Q: The target is a short-chain dehydrogenase-related protein from Klebsiella pneumoniae, possibly one domain of it. What are the sequences?

A: Target: MTGVDILVNNAGIYGPQDFYATDDATWDNYWQTNVMSGVRLSRGLLPAMVSKGWGRVVFISSESARNIPADMIHYGVTKTAQLSLARGLAKYVAGSGVTVNSVLPGPTISDALPKC
Starting antibody Fv, VH and VL: VH: EVQLQESGPSLVKPSQTLSLTCSVTGDSDTGSSSSWIRKFPGNKLEYMGYIVDPGNTYYHPSLKSRISITRDTSKNQYYLQLNSVTTEDTATYYCARGTSKYWGQGTSVTVSS VL: DIVLTQSPATLSVTPGDSVSLSCRASQSVKKKLHWYQQKSHESPRLLIKYTTQSLSGIPSRFSGSGSGTDFTLSINSVETEDFGMYFCQQLDKEPWTFGGGTKLEIK

Here is the predicted structure of the unmutated complex.
Amino acid sequence: MTGVDILVNNAGIYGPQDFYATDDATWDNYWQTNVMSGVRLSRGLLPAMVSKGWGRVVFISSESARNIPADMIHYGVTKTAQLSLARGLAKYVAGSGVTVNSVLPGPTISDALPKC
Amino acid sequence: EVQLQESGPSLVKPSQTLSLTCSVTGDSDTGSSSSWIRKFPGNKLEYMGYIVDPGNTYYHPSLKSRISITRDTSKNQYYLQLNSVTTEDTATYYCARGTSKYWGQGTSVTVSS
Amino acid sequence: DIVLTQSPATLSVTPGDSVSLSCRASQSVKKKLHWYQQKSHESPRLLIKYTTQSLSGIPSRFSGSGSGTDFTLSINSVETEDFGMYFCQQLDKEPWTFGGGTKLEIK
């Protein structure tokens, strides 16, 4: 058996935009790209991981999930949503051998994905 | 109050790499975008790019092959690296935060042999 | 790239005059336009964001108007500290571009 059933949710868009200039279409696009991508992949892949009894799901969020950027609130909201999604899924699969975690790339430069 | 200060060389030779540091002090919004803007002789301003997170950057298309913007929030600093400079890169360089709400004082860089 | 044309290039006035500075975009930028002031030997200062929104600490004599392609910065009763350069910037389409500036100078 291999431990290759690892899902890393790292899709996302970003960009500064004033709160009053951010139309509903932009809010929707950020939600679909940054949040729903992880929902869809997790929904599709978690059942097999749970059945196997091993898996690792990691959401790549951002410091912006906690230190919300005033010049891109729409982005920060989606990054906080990723934390909630990961937390909810972790509870849902607890005890199955599958873990779900978030990584918030911190105050240093990093392109590396965390190891589970 | 947020304060920004650019530092780095004032003279760079053609073909070298220009490296600048922006040091941020005061009550910082470490989540806001961090950007570099330059002003050429003759008062032309150019928005060079920004960084939101590690790996999440925007660069002006004319600079994309030779620019890098990075940050170290533990030091409250972010950086500009511009490779292969020419005399056309002679400008005053400004760092800015919060969609240009806060500006540094600017640093004059001359590219000359 | 979206070109912003500012006019006039230079505006000579006496303190107390009211003035309007023009910024015209080569295509619609909706309301995503900023105005900056830059005095001699200083960095730019954001005055107005998104066409009409004044920043904290900006005197009420500064106001912005317009939409689409035509934008105006108005200064009601110019004061001696207002002389300097004024730039517009669009933020609708990357690359975010600046106008060439208007110099406001004492007559």
């Amino acid at each position: 058996m291999t431990g290759v059933d690892i899902l890393v949710n790292n899709a996302g868009i970003y960009g500064p935009q004033d709160f009053y200039a951010t139309d509903d279409a932009t809010w929707d696009n950020y939600w679909q790209t940054n949040v729903m991508s992880g929902v869809r992949l997790s929904r599709g892949l978690l059942p097999a991981m749970v059945s196997k009894g091993w898996g690792r799901v990691v959401f790549i969020s951002s410091e912006s999930a906690r230190n919300i950027p005033a010049d891109m609130i729409h982005y920060g909201v989606t990054k906080t949503a990723q934390l909630s999604l990961a937390r909810g899924l972790a509870k849902y699969v607890a005890g199955s051998g599958v873990t779900v975690n978030s990584v918030l790339p911190g105050p240093t430069i990093s392109d590396a994905l965390p190891k589970c | 109050e947020v304060q920004l200060q650019e530092s780095g060389p004032s003279l760079v030779k053609p073909s070298q790499t220009l490296s600048l540091t922006c040091s941020v002090t005061g009550d910082s919004d470490t989540g806001s975008s961090s950007s570099w803007i330059r002003k050429f002789p003759g008062n032309k301003l150019e928005y060079m790019g920004y960084i939101v997170d590690p790996g999440n950057t925007y660069y002006h298309p004319s600079l994309k092959s030779r620019i890098s913007i990075t940050r170290d929030t533990s030091k409250n600093q972010y950086y500009l690296q511009l490779n292969s400079v020419t005399t056309e890169d002679t400008a005053t360089y400004y760092c800015a935060r919060g969609t240009s709400k806060y500006w540094g004082q600017g640093t004059s860089v001359t590219v000359s042999s | 790239d979206i070109v912003l044309t500012q006019s006039p290039a230079t505006l000579s006035v006496t303190p107390g005059d009211s003035v309007s500075l023009s910024c015209r975009a080569s295509q619609s930028v909706k309301k995503k336009l900023h105005w900056y002031q830059q005095k001699s030997h200083e960095s730019p200062r954001l005055l107005i964001k998104y066409t009409t929104q004044s920043l904290s600490g900006i005197p009420s004599r500064f106001s912005g108007s317009g939409s689409g392609t035509d934008f105006t910065l108005s200064i009601n009763s110019v004061e001696t500290e207002d002389f300097g350069m004024y730039f517009c910037q669009q933020l609708d389409k990357e690359p975010w571009t600046f106008g060439g500036g208007t110099k406001l100078e004492i007559k």

Numbering runs sequentially along each chain. Binder residues are marked VH or VL; unmarked residues belong to the target.

Q: Where does the antibody sit, and how firm is the evidence?

A: It covers a loop from Tyr14 to Asp18, the nearby Tyr20 and Ala21, a stretch from Ser62 to Met72, then Tyr75 and the Gly106-Pro107 loop. Everything here, structures and outcomes alike, is computed by a model that scores interfaces; nothing has been measured.

Q: Take VH Asn56Lys plus Gly98Arg plus Lys101Glu. Asn56 packs against Tyr14 and hydrogen-bonds Tyr75, Gly98 grazes Asp71, and Lys101 has no steady contact.

A: Predicted binding is essentially unchanged, so the starting design remains the running best. Arg98 now packs against Asp71, while Lys56 keeps Tyr14 but comes close to Lys79. That like-charge proximity may offset the gain.

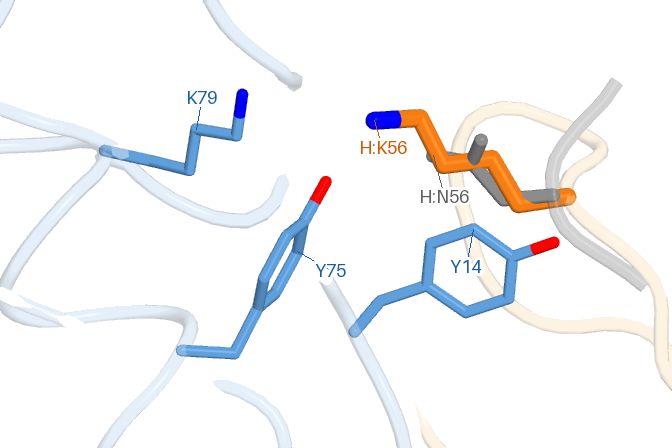
VH Asn56Lys near Tyr14, Tyr75 and Lys79, with the old side chain gray, the new one orange and the target blue. Throughout, dashed lines are the polar contacts of just the one model drawn; the text goes by what most predictions agree on, which may be fewer bonds.

Q: Next, VH Ser33Asp plus Val52Thr plus Pro54Ser. Ser33 hydrogen-bonds Asp71 through backbone and side chain, Val52 packs on Met72 and Tyr75, and Pro54 rests on Pro105.

A: This mutant underperforms in silico by a wide margin, and the running best stands. The model gives no trustworthy placement, so contacts cannot explain the drop. A negative charge at VH 33, facing Asp71, is one plausible cause.

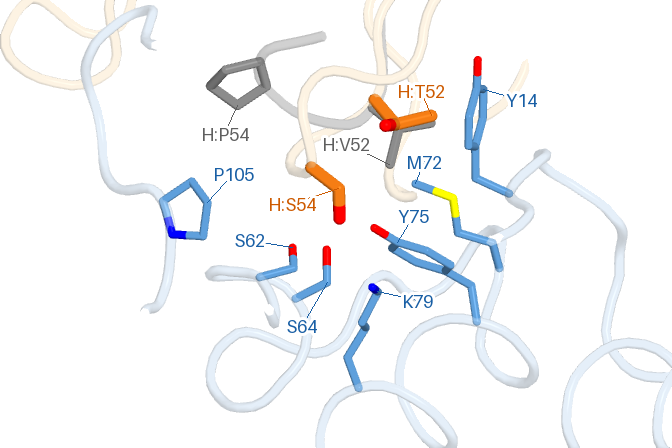
VH Pro54Ser and Val52Thr, the mutant laid onto the earlier design's pose, near Tyr14, Met72, Tyr75 and Pro105.

Q: What about VH Gly31Ser plus Gly98Ala? Gly31 only brushes Asn67, Pro69 and Met72; Gly98 brushes Asp71.

A: The score barely moves, and the running best is kept. Ser31 hydrogen-bonds the backbone of Asn67 and packs on Asn67 and Pro69, while Ala98 changes little. Elsewhere VH Asn56 loses its hydrogen bond to Tyr75, which may cancel the benefit.

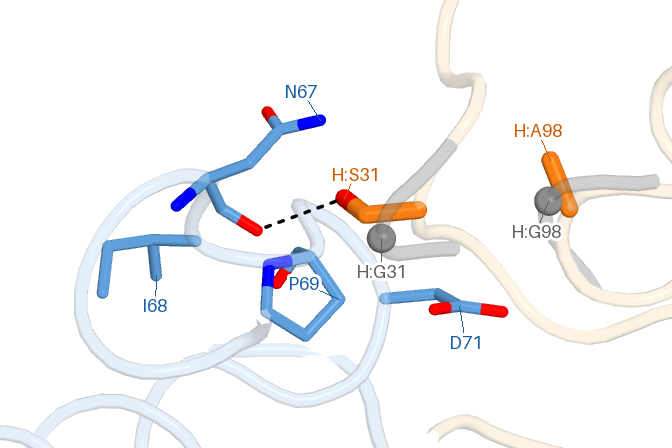
VH Gly31Ser and Gly98Ala near Asn67, Ile68, Pro69 and Asp71.

Q: Now one substitution in each chain: VH Thr99Leu plus VL Tyr50His. Thr99 hydrogen-bonds Asp71 through backbone and side chain. VL Tyr50 hydrogen-bonds the backbone of Asp18 and packs on Asp18 and Ala21.

A: The mutant outperforms its parent in silico and becomes the running best, with both substitutions carried forward. Leu99 packs across Pro16, Gln17, Asp18 and Asp71; VL His50 hydrogen-bonds the backbone of Tyr20 and packs on Tyr20 and Ala21. The pose shifts, too. Leucine's greasy bulk probably helps, though the pair cannot be separated.

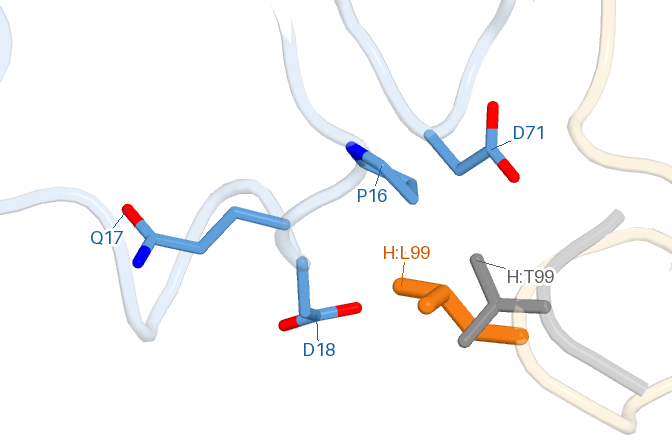
VH Thr99Leu near Pro16, Gln17, Asp18 and Asp71.

Q: Consider VH Leu99Thr plus VL His50Tyr plus VL Thr52Ser. The first two have the contacts just described; VL Thr52 has none that is steady.

A: Inferior by the score; the running best holds. Thr99 merely grazes Pro16 and Asp71, VL Tyr50 returns to Asp18 and Ala21, and VL Ser52 still touches nothing steadily. Lost hydrophobic packing at VH 99 is a likely contributor.

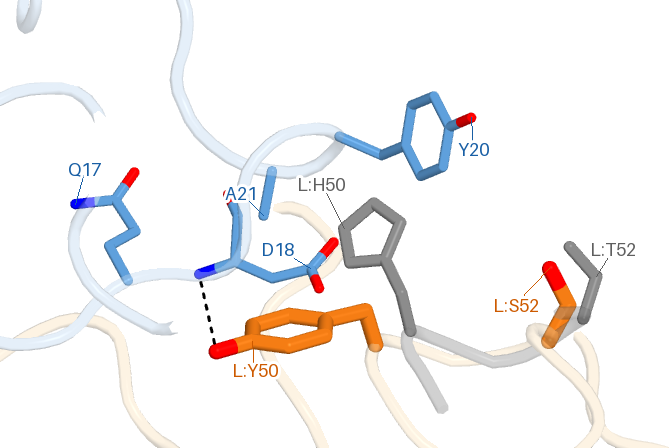
VL His50Tyr and Thr52Ser near Gln17, Asp18, Tyr20 and Ala21.

Q: And VH Asp53Glu plus Leu99Thr? Asp53 hydrogen-bonds Ser62 and Ser64, while Leu99 packs along Pro16 to Asp18 and on Asp71.

A: Predicted binding is reduced, leaving the running best in place. Glu53 keeps both serines and adds packing on Glu63, and Thr99 recovers its hydrogen bonds to Asp71. Those polar contacts apparently do not repay the leucine's lost packing, but a cost from Glu53 cannot be excluded.

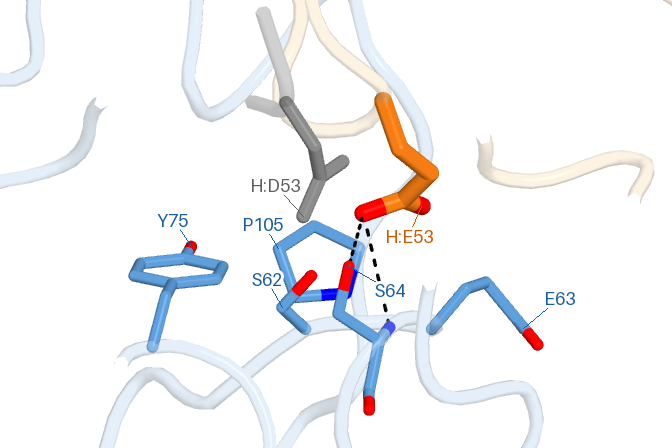
VH Asp53Glu near Ser62, Glu63, Ser64 and Tyr75.

Q: Then VH Gly31Asn plus Asn56Lys. Gly31 brushes Asn67 and Pro69; Asn56 packs on Tyr14.

A: This pair is expected to enhance affinity and becomes the running best, both substitutions included. Asn31 hydrogen-bonds the backbone of Asn67 and packs on Pro69, Lys56 stays on Tyr14, and VH Asp29 gains packing on Ala70. A polar side chain where glycine had none may help hold the loop, yet Ser31 formed a similar bond without improvement, so the credit stays shared.

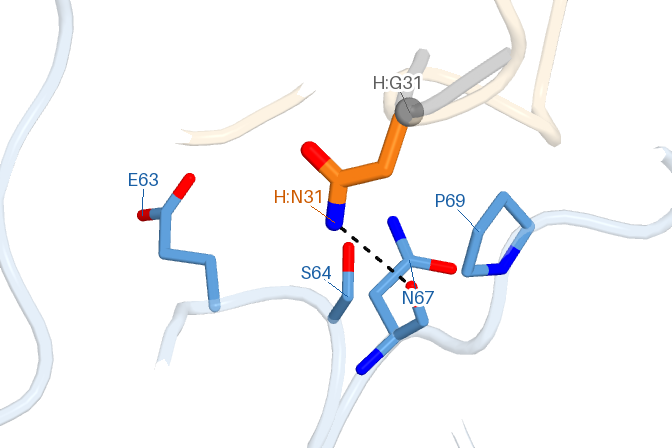
VH Gly31Asn near Glu63, Ser64, Asn67 and Pro69.

Q: How does VH Asp29Arg plus Ser33Thr do? Asp29 packs on Pro69 and Ala70 and hydrogen-bonds Ala70's backbone. Ser33 packs on Pro16 and hydrogen-bonds Asp71.

A: It is inferior by the score, and the running best stays. Thr33 keeps the serine's contacts, but Arg29 packs only on Asn67, and VH Asn31 loses its bond to Asn67's backbone as the pose shifts. The larger, oppositely charged Arg29 seems the likelier culprit, though this is unproven.

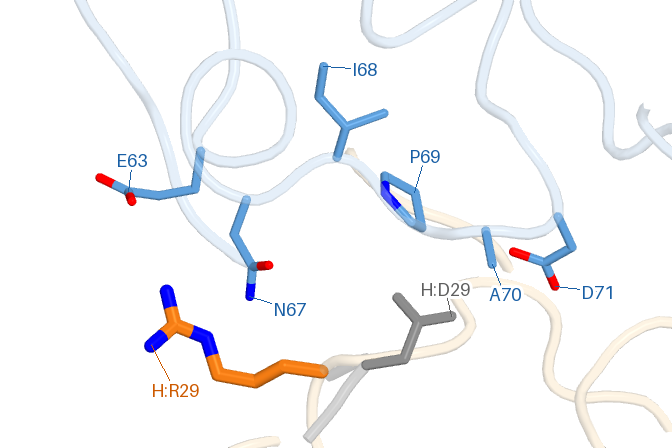
VH Asp29Arg near Asn67, Pro69, Ala70 and Asp71.

Q: Try VH Asn31Gly plus Asp53Glu plus Pro54Ile. Asn31 holds Asn67 and Pro69, Asp53 hydrogen-bonds Ser62, Ser64 and the backbone of Glu63, and Pro54 skims Tyr75 and the 105-108 loop.

A: The prediction is for reduced affinity, so nothing is carried forward. Gly31 only grazes Pro69 and Asp71, Glu53 keeps just Ser64, and Ile54 packs on Tyr14 and Tyr75. Ile54's new packing seems not to make up for the polar contacts lost at VH 31 and 53.

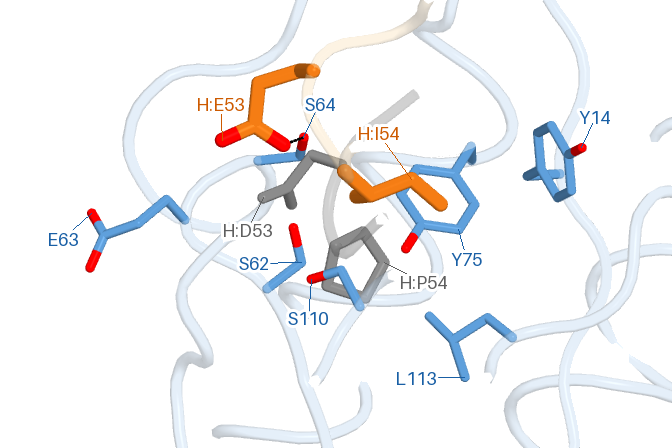
VH Asp53Glu and Pro54Ile near Tyr14, Ser62, Ser64 and Tyr75.

Q: What of VH Ser28Asn plus Asn31Ser? Ser28 grazes Asn67; Asn31 hydrogen-bonds that residue's backbone and packs on Pro69.

A: Here the mutant underperforms in silico, and the running best is retained. Asn28 finds no steady contact, Ser31 only skims Pro69 and Asp71, and VH Asp29 loses its packing on Pro69 and Ala70. Serine is shorter than asparagine and may not reach far enough in this pose.

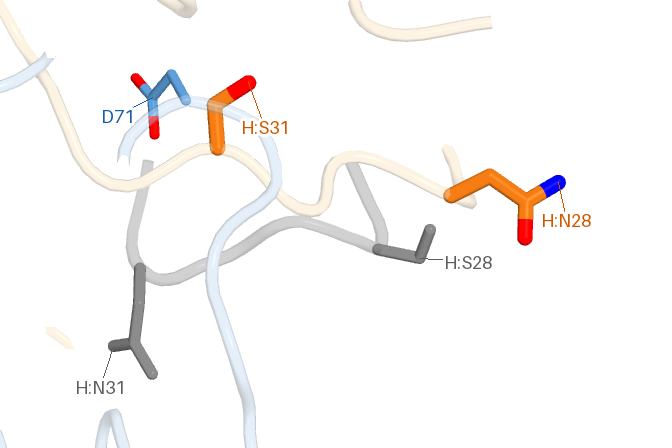
VH Asn31Ser and Ser28Asn near Asp71, with the old binder laid onto the new pose.

Q: Next comes VH Pro54Met plus Gly55Ser plus Gly98Lys. Pro54 skims Tyr75 and the 105-108 loop, Gly55 brushes Thr108, and Gly98 brushes Asp71.

A: By the score this mutant is superior, and all three substitutions enter the running best. Met54 packs on Gly106, Ser55 has no steady contact, and Lys98 still only grazes Asp71. Meanwhile VH Ser32 gains hydrogen bonds to Asp71 and to the backbones of Ala70 and Asp71. Methionine's long hydrophobic side chain may favor the packing, but no substitution is isolated.

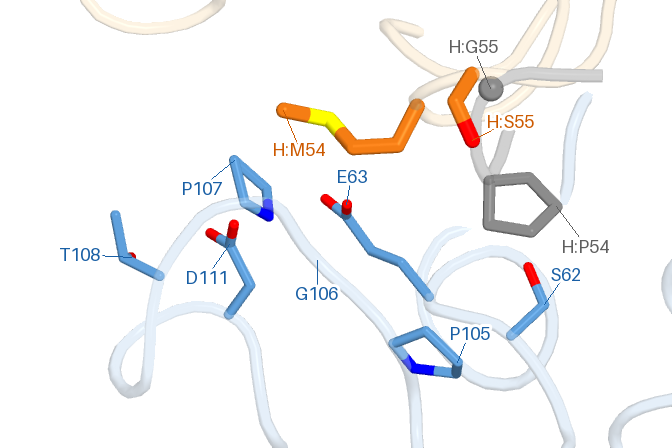
VH Pro54Met and Gly55Ser near Pro105, Gly106, Pro107 and Thr108.

Q: Suppose VH Asn31Gly is joined by Lys56Gly. Asn31 packs on Ser64 and Pro69 and hydrogen-bonds Asn67's backbone; Lys56 packs on Tyr14 and Tyr75.

A: Predicted binding falls, and the running best survives. Both glycines make only glancing contact, VH Thr30 loses its hydrogen bond to Asn67, and VL Trp96 loses its packing on Pro16. Two missing side chains plausibly explain the loss, in unknown shares.

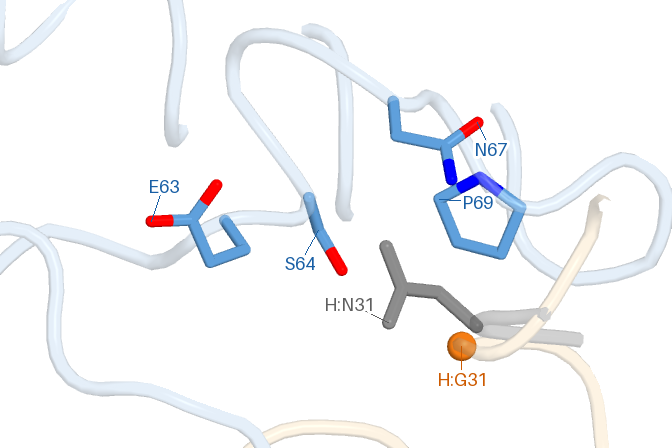
VH Asn31Gly near Glu63, Ser64, Asn67 and Pro69.

Q: Now VH Leu99Phe plus VL Lys49Gly. Leu99 spans Pro16, Gln17, Asp18 and Asp71; VL Lys49 packs on Asp18 and forms a salt bridge with it.

A: The mutant is far inferior by the score, so the running best remains. Phe99 keeps Pro16 and Gln17 but not the two aspartates, and VL Gly49 touches nothing steadily. Losing the opposite-charge pairing with Asp18 is a reasonable suspect, alongside the poorer packing.

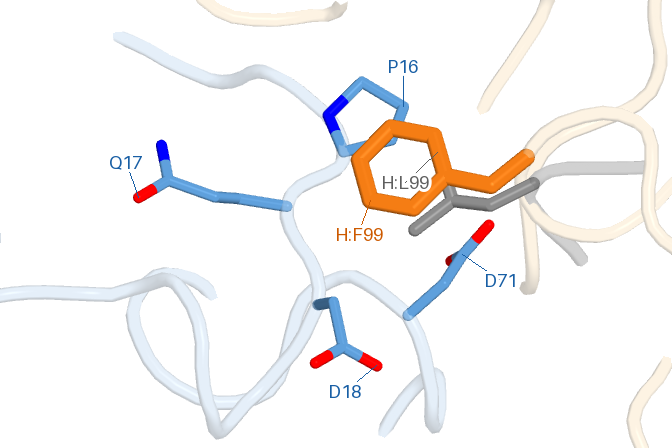
VH Leu99Phe near Pro16, Gln17, Asp18 and Asp71.

Q: And VH Asp29Ile plus Ser32Arg? Asp29 packs on Pro69 and hydrogen-bonds Ala70's backbone; Ser32 hydrogen-bonds Asp71 and the backbones of Ala70 and Asp71.

A: Affinity is expected to drop sharply, and the running best is untouched. Ile29 has no steady contact, while Arg32 packs on Ala70 and Asp71 without the serine's hydrogen bonds. The pose shifts, and VH Ser28, Thr30 and Asn31 lose their bonds to Asn67. A hydrophobic side chain at VH 29 cannot replace the aspartate's polar contact, which probably matters here.

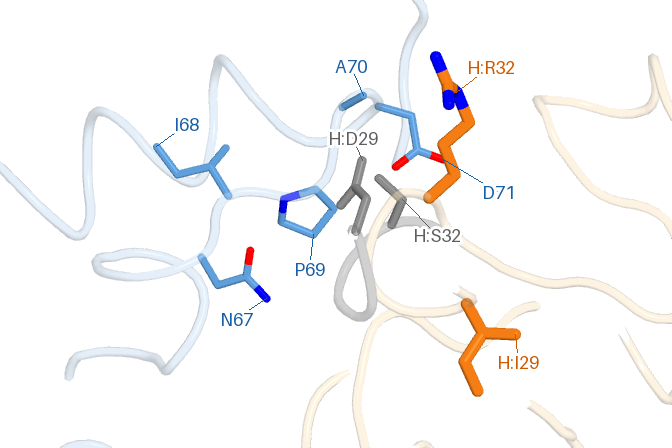
VH Ser32Arg and Asp29Ile near Asn67, Pro69, Ala70 and Asp71.

Q: What does VH Tyr50Arg plus Asp53Tyr do? Tyr50 packs on Pro16, and Asp53 hydrogen-bonds Ser62 and Tyr75.

A: It scores far below the running best, which stands. No reliable pose emerges, so the contacts offer no explanation. Losing the aromatic ring beside Pro16 may be part of it.

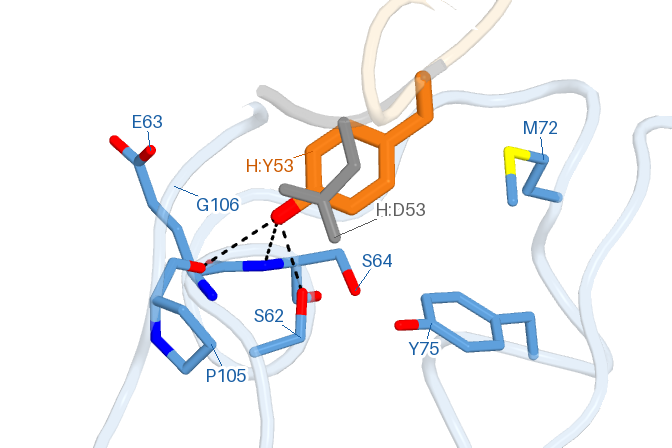
VH Asp53Tyr near Ser62, Ser64, Met72 and Tyr75.

Q: Finally for this pose, VH Lys56Asn plus Leu99Thr plus VL His50Tyr. Lys56 packs on Tyr14 and Tyr75, Leu99 covers Pro16 to Asp18 and Asp71, and VL His50 holds Tyr20 and Ala21.

A: In silico it underperforms badly, and the running best is unchanged. Asn56 keeps only Tyr14, Thr99 just grazes Pro16 and Asp71, and VL Tyr50 moves to Asp18 and Ala21. Reduced packing at VH 56 and 99 fits the drop, but three substitutions share it.

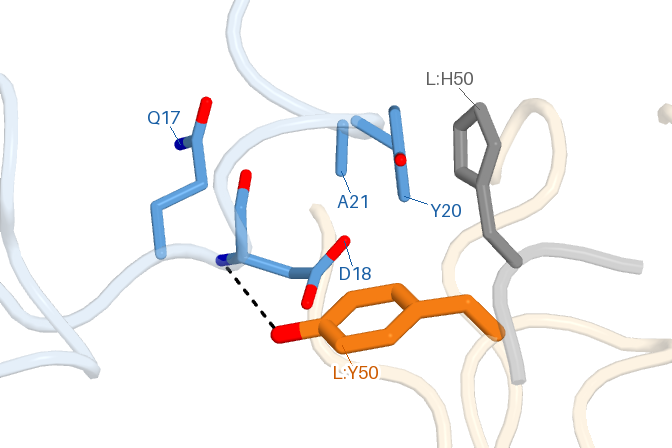
VL His50Tyr near Gln17, Asp18, Tyr20 and Ala21.

Q: Which design ends up best?

A: The one carrying VH Gly31Asn, Pro54Met, Gly55Ser, Asn56Lys, Gly98Lys and Thr99Leu, with VL Tyr50His. It is predicted to be far superior to the start.

Final design, VH and VL: VH: EVQLQESGPSLVKPSQTLSLTCSVTGDSDTNSSSSWIRKFPGNKLEYMGYIVDMSKTYYHPSLKSRISITRDTSKNQYYLQLNSVTTEDTATYYCARKLSKYWGQGTSVTVSS VL: DIVLTQSPATLSVTPGDSVSLSCRASQSVKKKLHWYQQKSHESPRLLIKHTTQSLSGIPSRFSGSGSGTDFTLSINSVETEDFGMYFCQQLDKEPWTFGGGTKLEIK

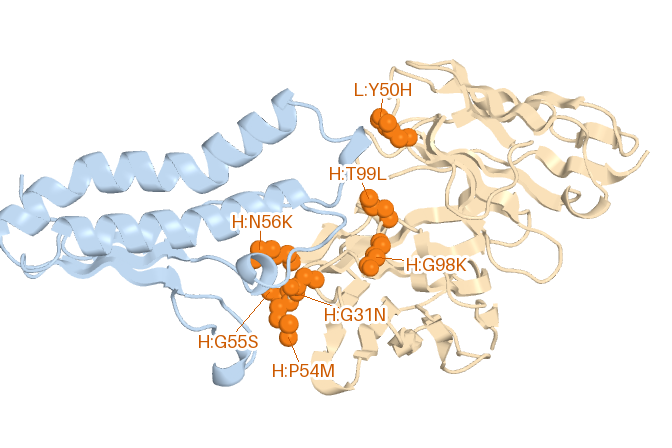
The whole final complex, target pale blue and binder pale orange, with side chains that differ from the start as orange spheres.

Q: So what does this target want from a binder?

A: The predictions favor a hydrophobic side chain at VH 99 over the Pro16-Asp18 loop and Asp71. Leucine does best: every mutant replacing it scores lower, though always with companions. At VH 31, asparagine suits the Asn67 backbone and Pro69; glycine and serine there accompany losses. VH Asp29 and Ser32 are best left small and polar beside Ala70 and Asp71, and VH Ser33 is best not made acidic.

VH Asp53 suits the serines at 62 and 64; both glutamate mutants and the tyrosine one score worse, again in company. VH Tyr50 should probably stay aromatic against Pro16. At VH 56, lysine looks useful over Tyr14 and Tyr75, but only in the later context, and methionine at VH 54 is promising rather than proven. VH 98 tolerates variety.

On the light chain, a positive charge at VL 49 matches Asp18, and histidine at VL 50 suits Tyr20 and Ala21, although neither is tested alone. What to avoid is acid facing Asp71, bulky replacements at VH 29 and 32, and trading away the packing at VH 99 for a few polar bonds.